Researcher: The binder covers a largely hydrophobic patch of strands and neighbouring loops on an H-type lectin domain-containing protein from Streptomyces.

The target sequence is: MSFIQTGKIDLRSDDPIETSGGNTSTFTRVTFPSPFPPGSNVVVFPLTQTFNGPETPGIRVHDVTNTGFLIRLNEVYAGAAKSDGKHTTETIGWLAATV

The starting design, an 82-residue minibinder, is: SKELTPEQRALVRKLIKRLERLKKAFGKHNEEAKQLIEAYKQQFLQSLRYSEDPEQVIASFKDQIKVLEAVAKAQGYEVESS

Structure prediction before any mutation:
């Protein structure tokens, strides 16, 4: 049985590049419209769907469960230089699926 | 941007073909998934156009395409083979 969900979320970053594991204070939670069955092995593919900032922002996904995931923009580079982590609002599409 | 070698151009063409086959396979079941894969293809092309490190861009996108292919297989989607 196929089980895929999709969605969109507008995200920006006003925070520095995330370099520490475990601290999710700057992440946004996405809750799936319908939870996948408990125990499902879920993968998530986020994609930037707009070009509002000058660079394609990095995206960090964390804590993927059957009910949702955490996400933030985490722009590492601005051209050849390290980014300050800030990025204007982009629309991020996402696809979630069981494997 | 950096000019692609002939080998890199051939690899990019193969990756685009894989994305088109994935787009078709996912699109038979989920129109939104088709649209997301099309957006991903456009992001790949844009990243290549403006990248100072096309080798890293190609490697990263190749890995993500492999994961999408694994998802299609797990979902039972028929993906056209080359």
């Amino acid at each position: 049985m196929s089980f895929i969900q999709t969605g969109k979320i507008d995200l920006r970053s006003d925070d520095p590049i995330e370099t520490s594991g475990g601290n999710t204070s700057t992440f946004t939670r996405v809750t799936f419209p319908s939870p996948f069955p408990p125990g499902s092995n879920v993968v998530v593919f986020p994609l930037t769907q707009t070009f509002n900032g000058p660079e394609t922002p990095g995206i960090r996904v964390h804590d993927v469960t059957n009910t949702g995931f955490l996400i933030r923009l985490n722009e590492v580079y601005a051209g050849a230089a390290k980014s300050d982590g800030k990025h204007t609002t982009e629309t991020i599409g996402w696809l979630a699926a069981t494997v | 941007s950096k000019e692609l070698t002939p080998e890199q151009r051939a690899l990019v063409r193969k990756l685009i073909k894989r994305l088109e086959r994935l787009k078709k396979a996912f699109g038979k079941h989920n129109e939104e998934a088709k649209q997301l894969i099309e957006a991903y293809k456009q992001q790949f092309l844009q990243s290549l156009r403006y990248s100072e490190d096309p080798e890293q861009v190609i490697a990263s996108f190749k890995d993500q395409i492999k994961v999408l292919e694994a998802v299609a297989k797990a979902q039972g989607y028929e993906v056209e083979s080359s």

How do they fit together?

Modeller: The binder's second and third helices supply most contacts, around target Ile4, Thr6, Phe45, Leu47 and Leu95. All structures and binding effects here are computed, and however plausible, none is measured.

Researcher: What does binder valine 67 to phenylalanine, in helix 3, do?

Modeller: Predicted affinity is about level. Valine touches target Phe45, and the ring also reaches Val43. Elsewhere, binder Tyr40 and Gln64 meet Phe45, and Glu32 hydrogen-bonds to target Thr6. The extra contacts bring no clear benefit, so the starting design remains the running best.

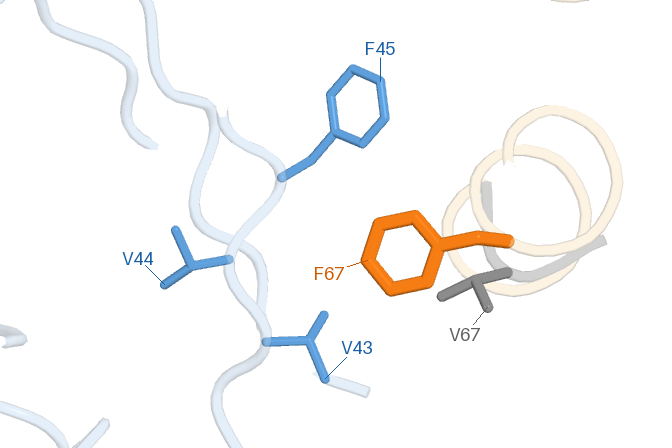
Valine 67 to phenylalanine near target Val43 and Phe45, with the old side chain gray, the new one orange and target residues blue. These views use one predicted model apiece and draw its polar contacts as dashes; only those that persist from model to model count as bonds in the text.

Researcher: And glutamine 75 to isoleucine, on the same helix?

Modeller: A predicted loss. Gln75 lies against target Ser2 and Ile4 and hydrogen-bonds to the backbones of Phe3 and Thr98, and to the Thr98 side chain. Isoleucine's side chain cannot make those bonds, which may be why the mutant has no reliable placement.

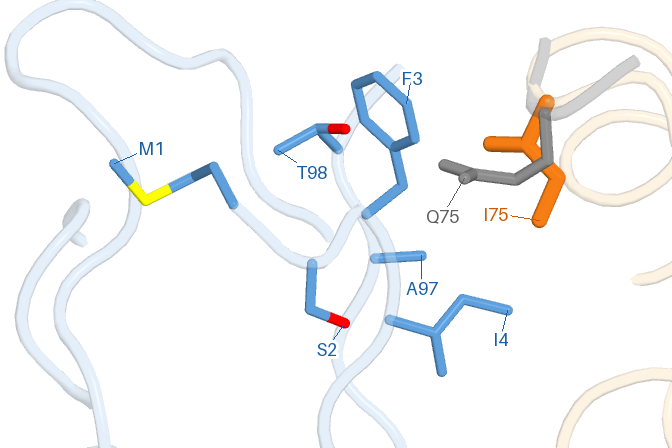
Glutamine 75 to isoleucine near target Phe3, Ile4 and Thr98.

Researcher: What about glutamate 32 to leucine, in helix 2?

Modeller: It is predicted to bind worse. Glu32 rests on target Thr6, whereas the leucine mutant's docking is uncertain. A hydrocarbon side chain may be a poor neighbour for threonine's hydroxyl.

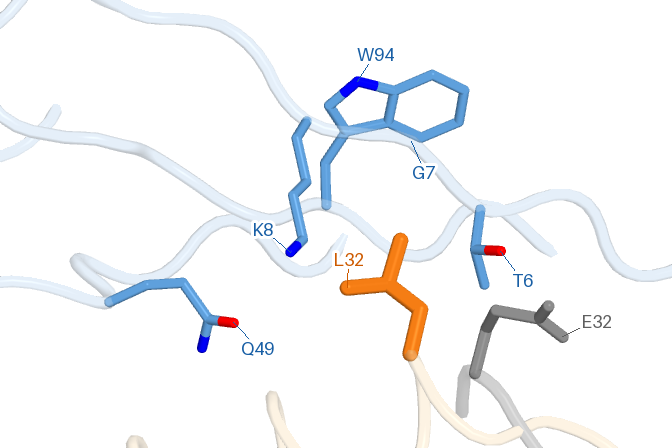
Glutamate 32 to leucine near target Thr6.

Researcher: Suppose alanine 39 to glycine, in helix 2, comes with valine 67 to leucine?

Modeller: The pair comes out ahead in the prediction and becomes the running best. Leu67 spans target Val43 and Phe45, and Gly39 grazes Leu47, where alanine had no steady contact. Binder Tyr40 gains Phe45 and a hydrogen bond to the Pro46 backbone, Gln43 meets Leu47, and Gln75 loses Ser2. The helices may seat better, but neither mutation can be credited alone.

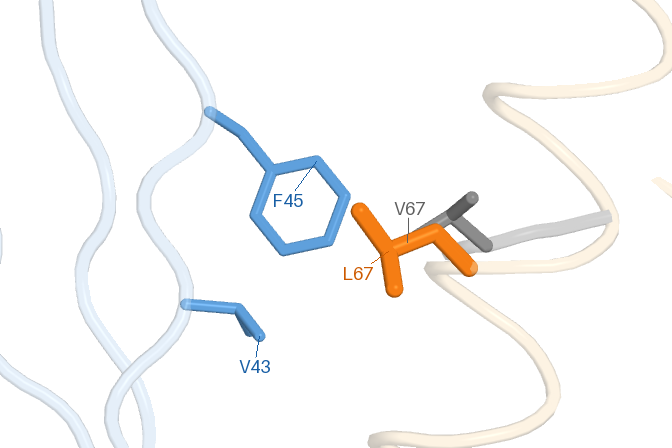
Valine 67 to leucine beside target Val43 and Phe45.

Researcher: Then leucine 36 to isoleucine, in helix 2?

Modeller: Predicted affinity rises, and the mutation is kept. Leucine touches target Gly93, Trp94 and Leu95, and isoleucine only the latter two. Its earlier branch may fit this hydrophobic surface better, though the contacts alone don't explain the gain.

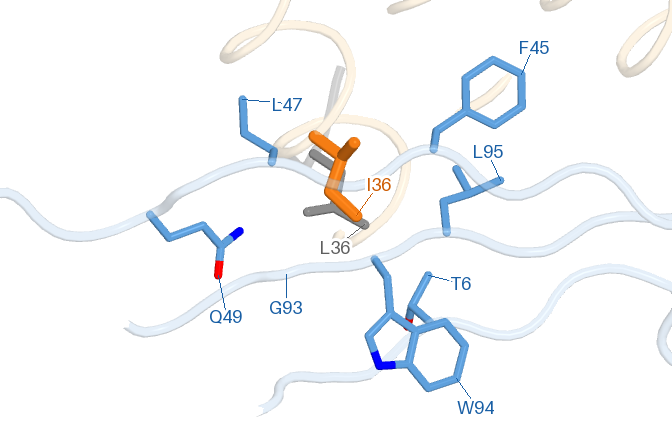
Leucine 36 to isoleucine near target Gly93, Trp94 and Leu95.

Researcher: How does glutamine 43 to valine, further along that helix, fare?

Modeller: It comes out behind in the prediction. Glutamine only brushes target Leu47, while valine sits against it, so closer contact isn't enough. Perhaps valine's branching next to the backbone suits the helix poorly.

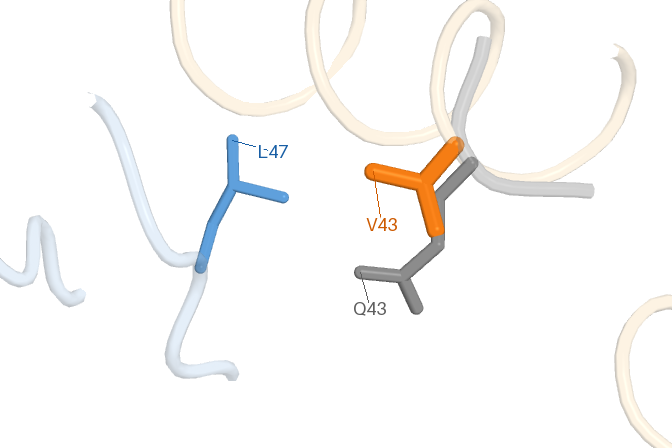
Glutamine 43 to valine beside target Leu47.

Researcher: What of valine 71 to glutamine, in helix 3, with tyrosine 77 to glutamate, in the following loop?

Modeller: A large predicted loss. In the running best, Val71 nestles among target Phe45, Ala97 and Val99, and Tyr77 covers Ile4. The mutant has no dependable pose. Both mutations put polar groups against hydrophobic surface, so either could be responsible.

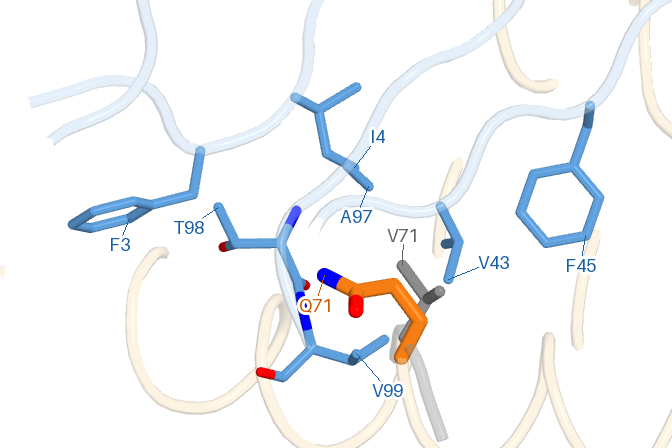
Valine 71 to glutamine, with the mutant laid onto the earlier design's pose, near target Phe45, Ala97 and Val99.

Researcher: And leucine 68 to phenylalanine, in helix 3?

Modeller: This mutant is predicted to bind better and takes over as the running best. Both side chains contact target Phe45, but a ring plausibly offers that aromatic partner a broader face.

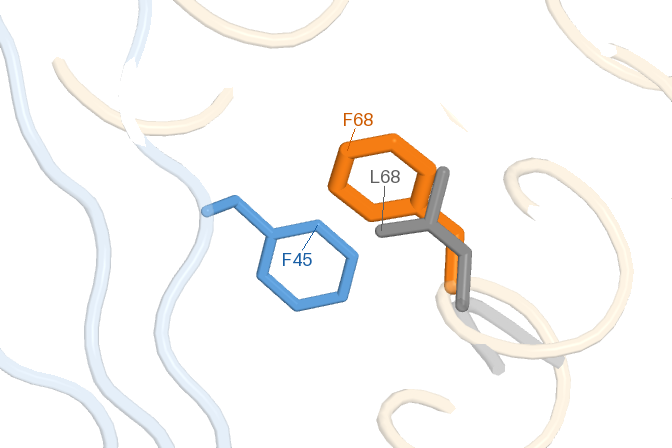
Leucine 68 to phenylalanine beside target Phe45.

Researcher: Does proline 6 to lysine, in helix 1, matter?

Modeller: The prediction is essentially unchanged. Neither residue has steady contact with the target, and proline stays.

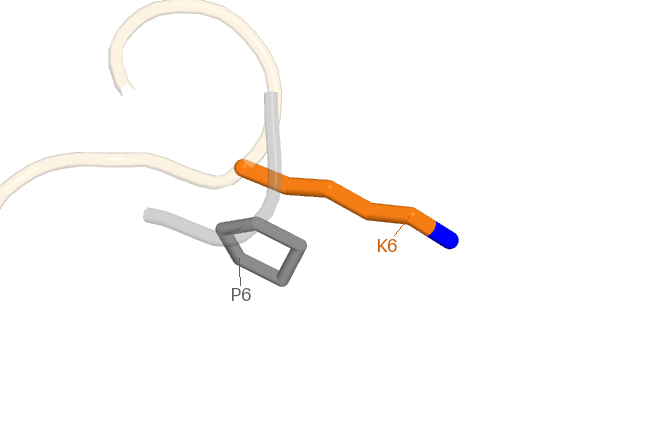
Proline 6 to lysine, with no target residue close enough to draw.

Researcher: How about phenylalanine 26 to methionine, in helix 1, with glutamine 43 to isoleucine?

Modeller: Predicted affinity falls sharply. Phe26 leans on target Ile4, which methionine hardly reaches. Ile43 makes firmer contact with Leu47 than glutamine, as valine did. Thinner cover over Ile4 and another branched residue at 43 may both contribute.

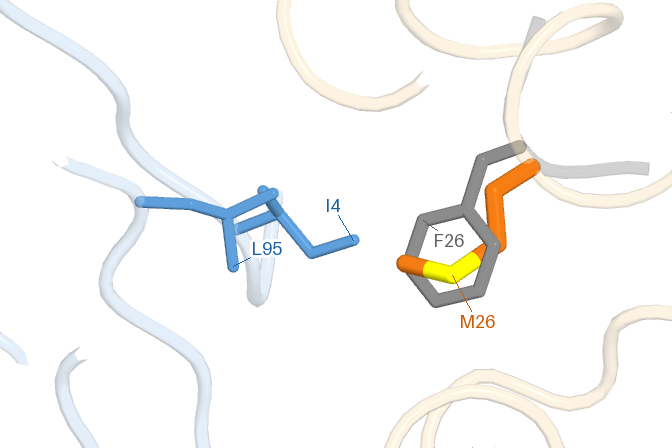
Phenylalanine 26 to methionine near target Ile4 and Leu95.

Researcher: What happens with glutamate 32 to glutamine and leucine 67 to isoleucine?

Modeller: They come out far behind in the prediction. Gln32 still meets target Thr6, and Ile67 still meets Val43 and Phe45, so the contacts offer no explanation. The lost charge or the altered branching could matter.

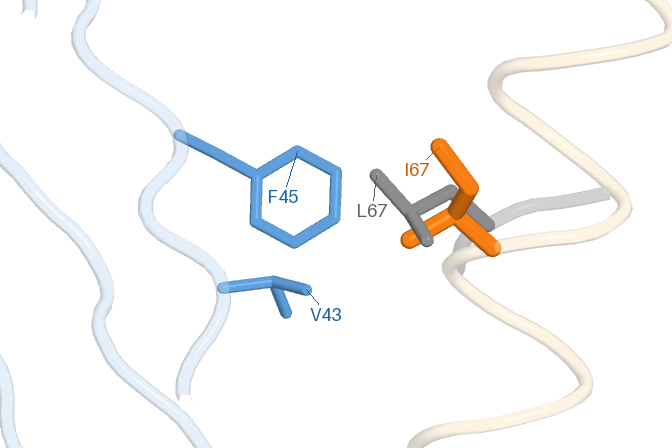
Leucine 67 to isoleucine beside target Val43 and Phe45.

Researcher: And leucine 67 to serine with phenylalanine 68 to proline?

Modeller: That mutant is predicted to bind much worse. The original pair covers target Val43 and Phe45, and without it the binder finds no convincing position. Serine is small and polar, and proline tends to break helices, so both packing and fold may suffer.

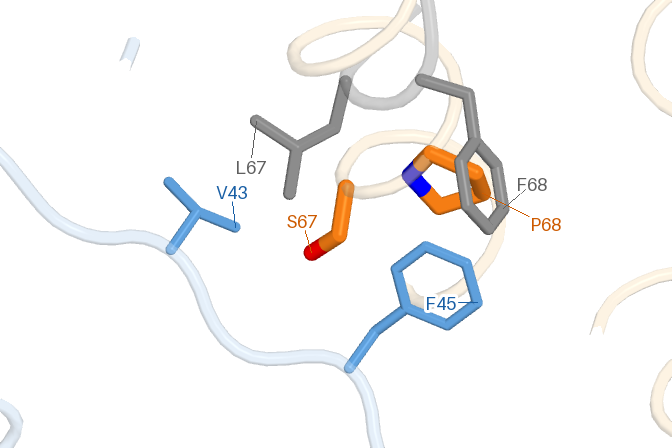
Leucine 67 to serine and phenylalanine 68 to proline near target Val43 and Phe45.

Researcher: What about asparagine 30 to glutamine, in the loop before helix 2, with glutamate 32 to proline?

Modeller: The predicted loss is large. Asn30 skims target Ile4 and Thr6, while Gln30 settles on Ile4, and Pro32 keeps glutamate's contact with Thr6. Proline removes a charge and constrains the backbone, but its share of the loss is unknown.

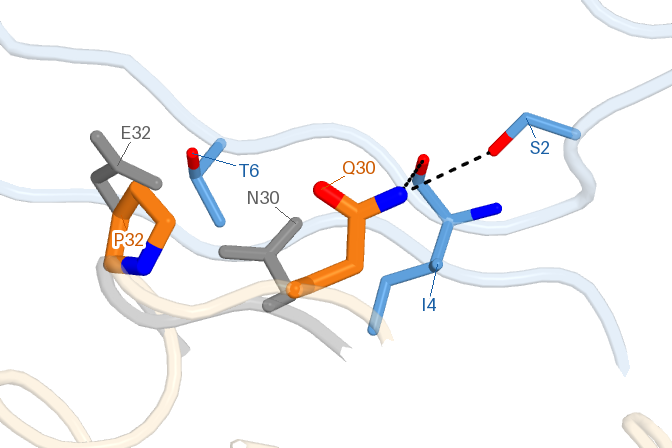
Asparagine 30 to glutamine and glutamate 32 to proline near target Ile4 and Thr6.

Researcher: Take tyrosine 40 to arginine, in helix 2, with alanine 74 to valine, in helix 3.

Modeller: Predicted affinity drops steeply. Tyr40 lies across target Phe45, Pro46 and Leu47 and bonds to the Pro46 backbone, while Ala74 touches Val99. The mutant's placement is unreliable. Arginine may bring charge onto a hydrophobic patch, or valine may crowd Val99.

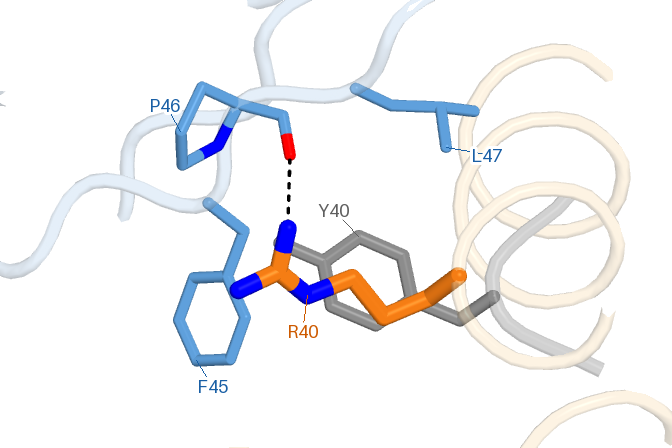
Tyrosine 40 to arginine near target Phe45, Pro46 and Leu47.

Researcher: And glutamate 32 to lysine with valine 71 to isoleucine?

Modeller: They are predicted to bind far worse. Glu32 meets target Thr6 and Val71 meets Phe45, Ala97 and Val99, but no trustworthy pose emerges for the mutant. Charge reversal or extra bulk in a snug site could account for it.

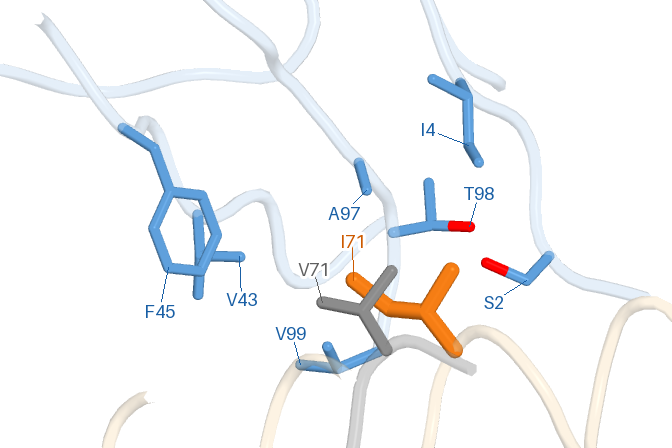
Valine 71 to isoleucine near target Phe45, Ala97 and Val99.

Researcher: How do glutamate 52 to aspartate, in a loop, and alanine 70 to arginine, in helix 3, fare?

Modeller: A predicted gain, and both join the running best. Position 52 has no steady target contact either way. Alanine scarcely reaches target Val99, whereas arginine lies against it, presumably using its hydrocarbon stem. That is the likelier cause, though no mutant separates the two.

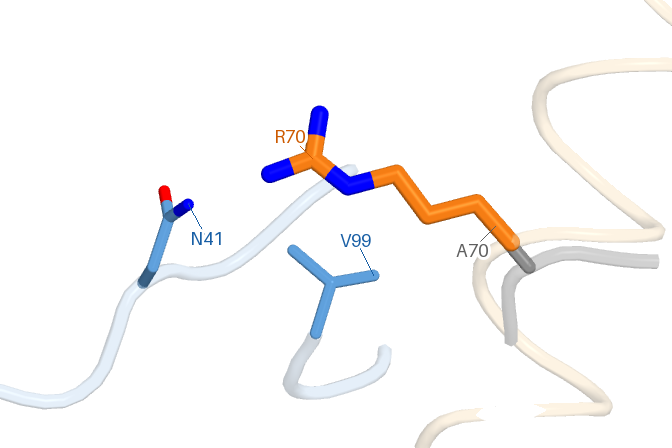
Alanine 70 to arginine near target Asn41 and Val99.

Researcher: What about threonine 5 to serine, near the binder's N-terminus, with glutamine 75 to histidine?

Modeller: The pair falls behind in the prediction. Neither residue at 5 steadily touches the target. His75 keeps glutamine's contacts with target Phe3 and Ile4 and its bonds to Thr98, but loses the bond to the Phe3 backbone. Since isoleucine also brought a predicted loss, the full network probably matters.

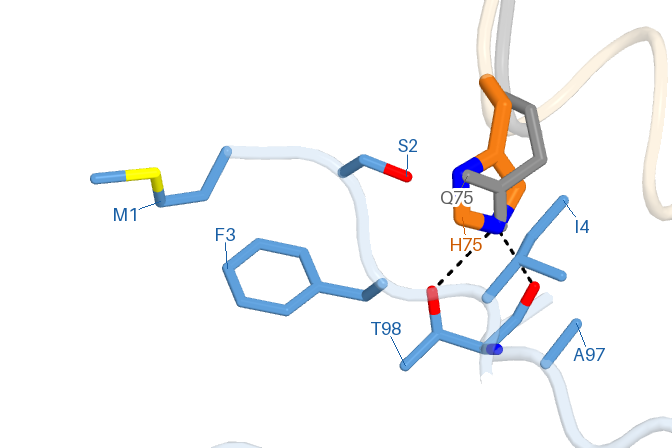
Glutamine 75 to histidine near target Phe3, Ile4 and Thr98.

Researcher: And lysine 17 to arginine, in helix 1, with serine 51 to alanine, in a loop?

Modeller: Predicted binding holds about steady. Neither position engages the target before or after, and the running best stands.

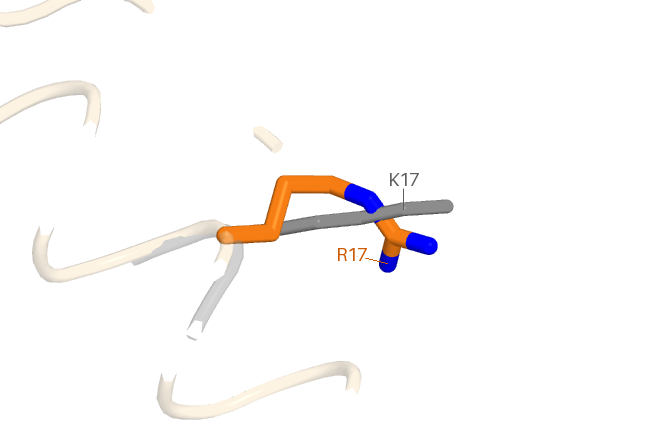
Lysine 17 to arginine, with no target residue near enough to show.

Researcher: What do glutamate 32 to serine and tyrosine 40 to phenylalanine do?

Modeller: They bring a large predicted loss. Ser32 still touches target Thr6, which binder Ile36 now meets too. Phe40 retains Phe45, Pro46 and Leu47 but, lacking tyrosine's hydroxyl, loses the bond to the Pro46 backbone. That may matter, although every mutant replacing Glu32 also falls behind.

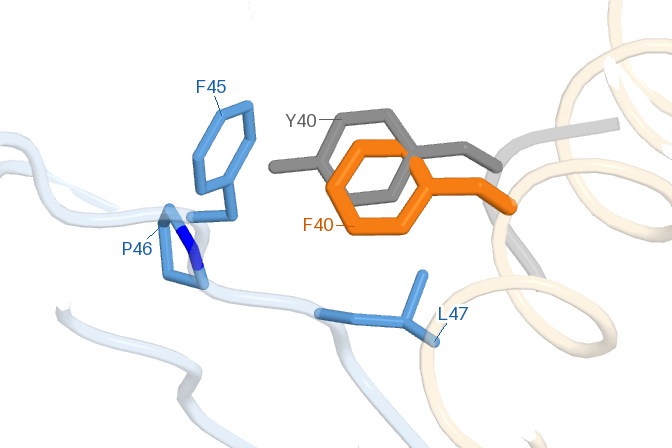
Tyrosine 40 to phenylalanine near target Phe45, Pro46 and Leu47.

Researcher: Which design is best overall?

Modeller: The one carrying Ile36, Gly39, Asp52, Leu67, Phe68 and Arg70. It is predicted to bind far better than the start, with a confidently modelled interface.

Its sequence is: SKELTPEQRALVRKLIKRLERLKKAFGKHNEEAKQIIEGYKQQFLQSLRYSDDPEQVIASFKDQIKLFERVAKAQGYEVESS

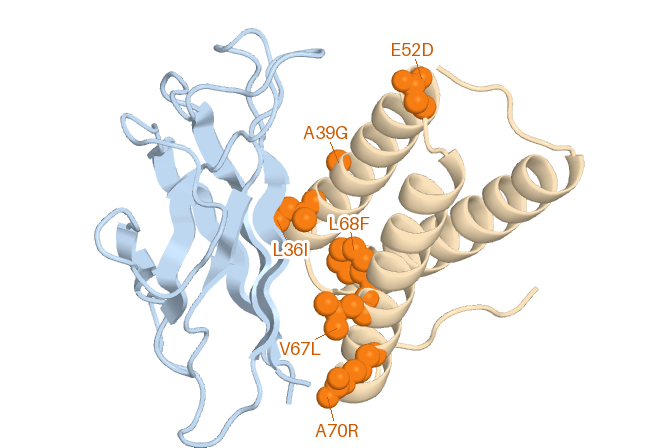
The final complex, with the target pale blue, the binder pale orange and side chains that differ from the start as orange spheres.

Researcher: So what does this target want from a binder?

Modeller: The predictions favor well-fitted hydrophobic side chains around target Phe45: binder Leu67, Phe68, Val71 and Tyr40. Ile36 covers target Trp94 and Leu95, Phe26 and Tyr77 cover Ile4, and Arg70 and the small Ala74 meet Val99. They also favor specific polar groups, with Gln75 bonding to target Phe3 and Thr98, Tyr40 to the Pro46 backbone, and Glu32 sitting beside Thr6.

They argue against replacing Glu32 or Gln75 and against valine or isoleucine at binder position 43. With less certainty, because those mutations come in pairs, they suggest avoiding polar replacements on the hydrophobic patch, prolines in the contacting helices, extra bulk at 71 or 74, and removal of Tyr40's hydroxyl.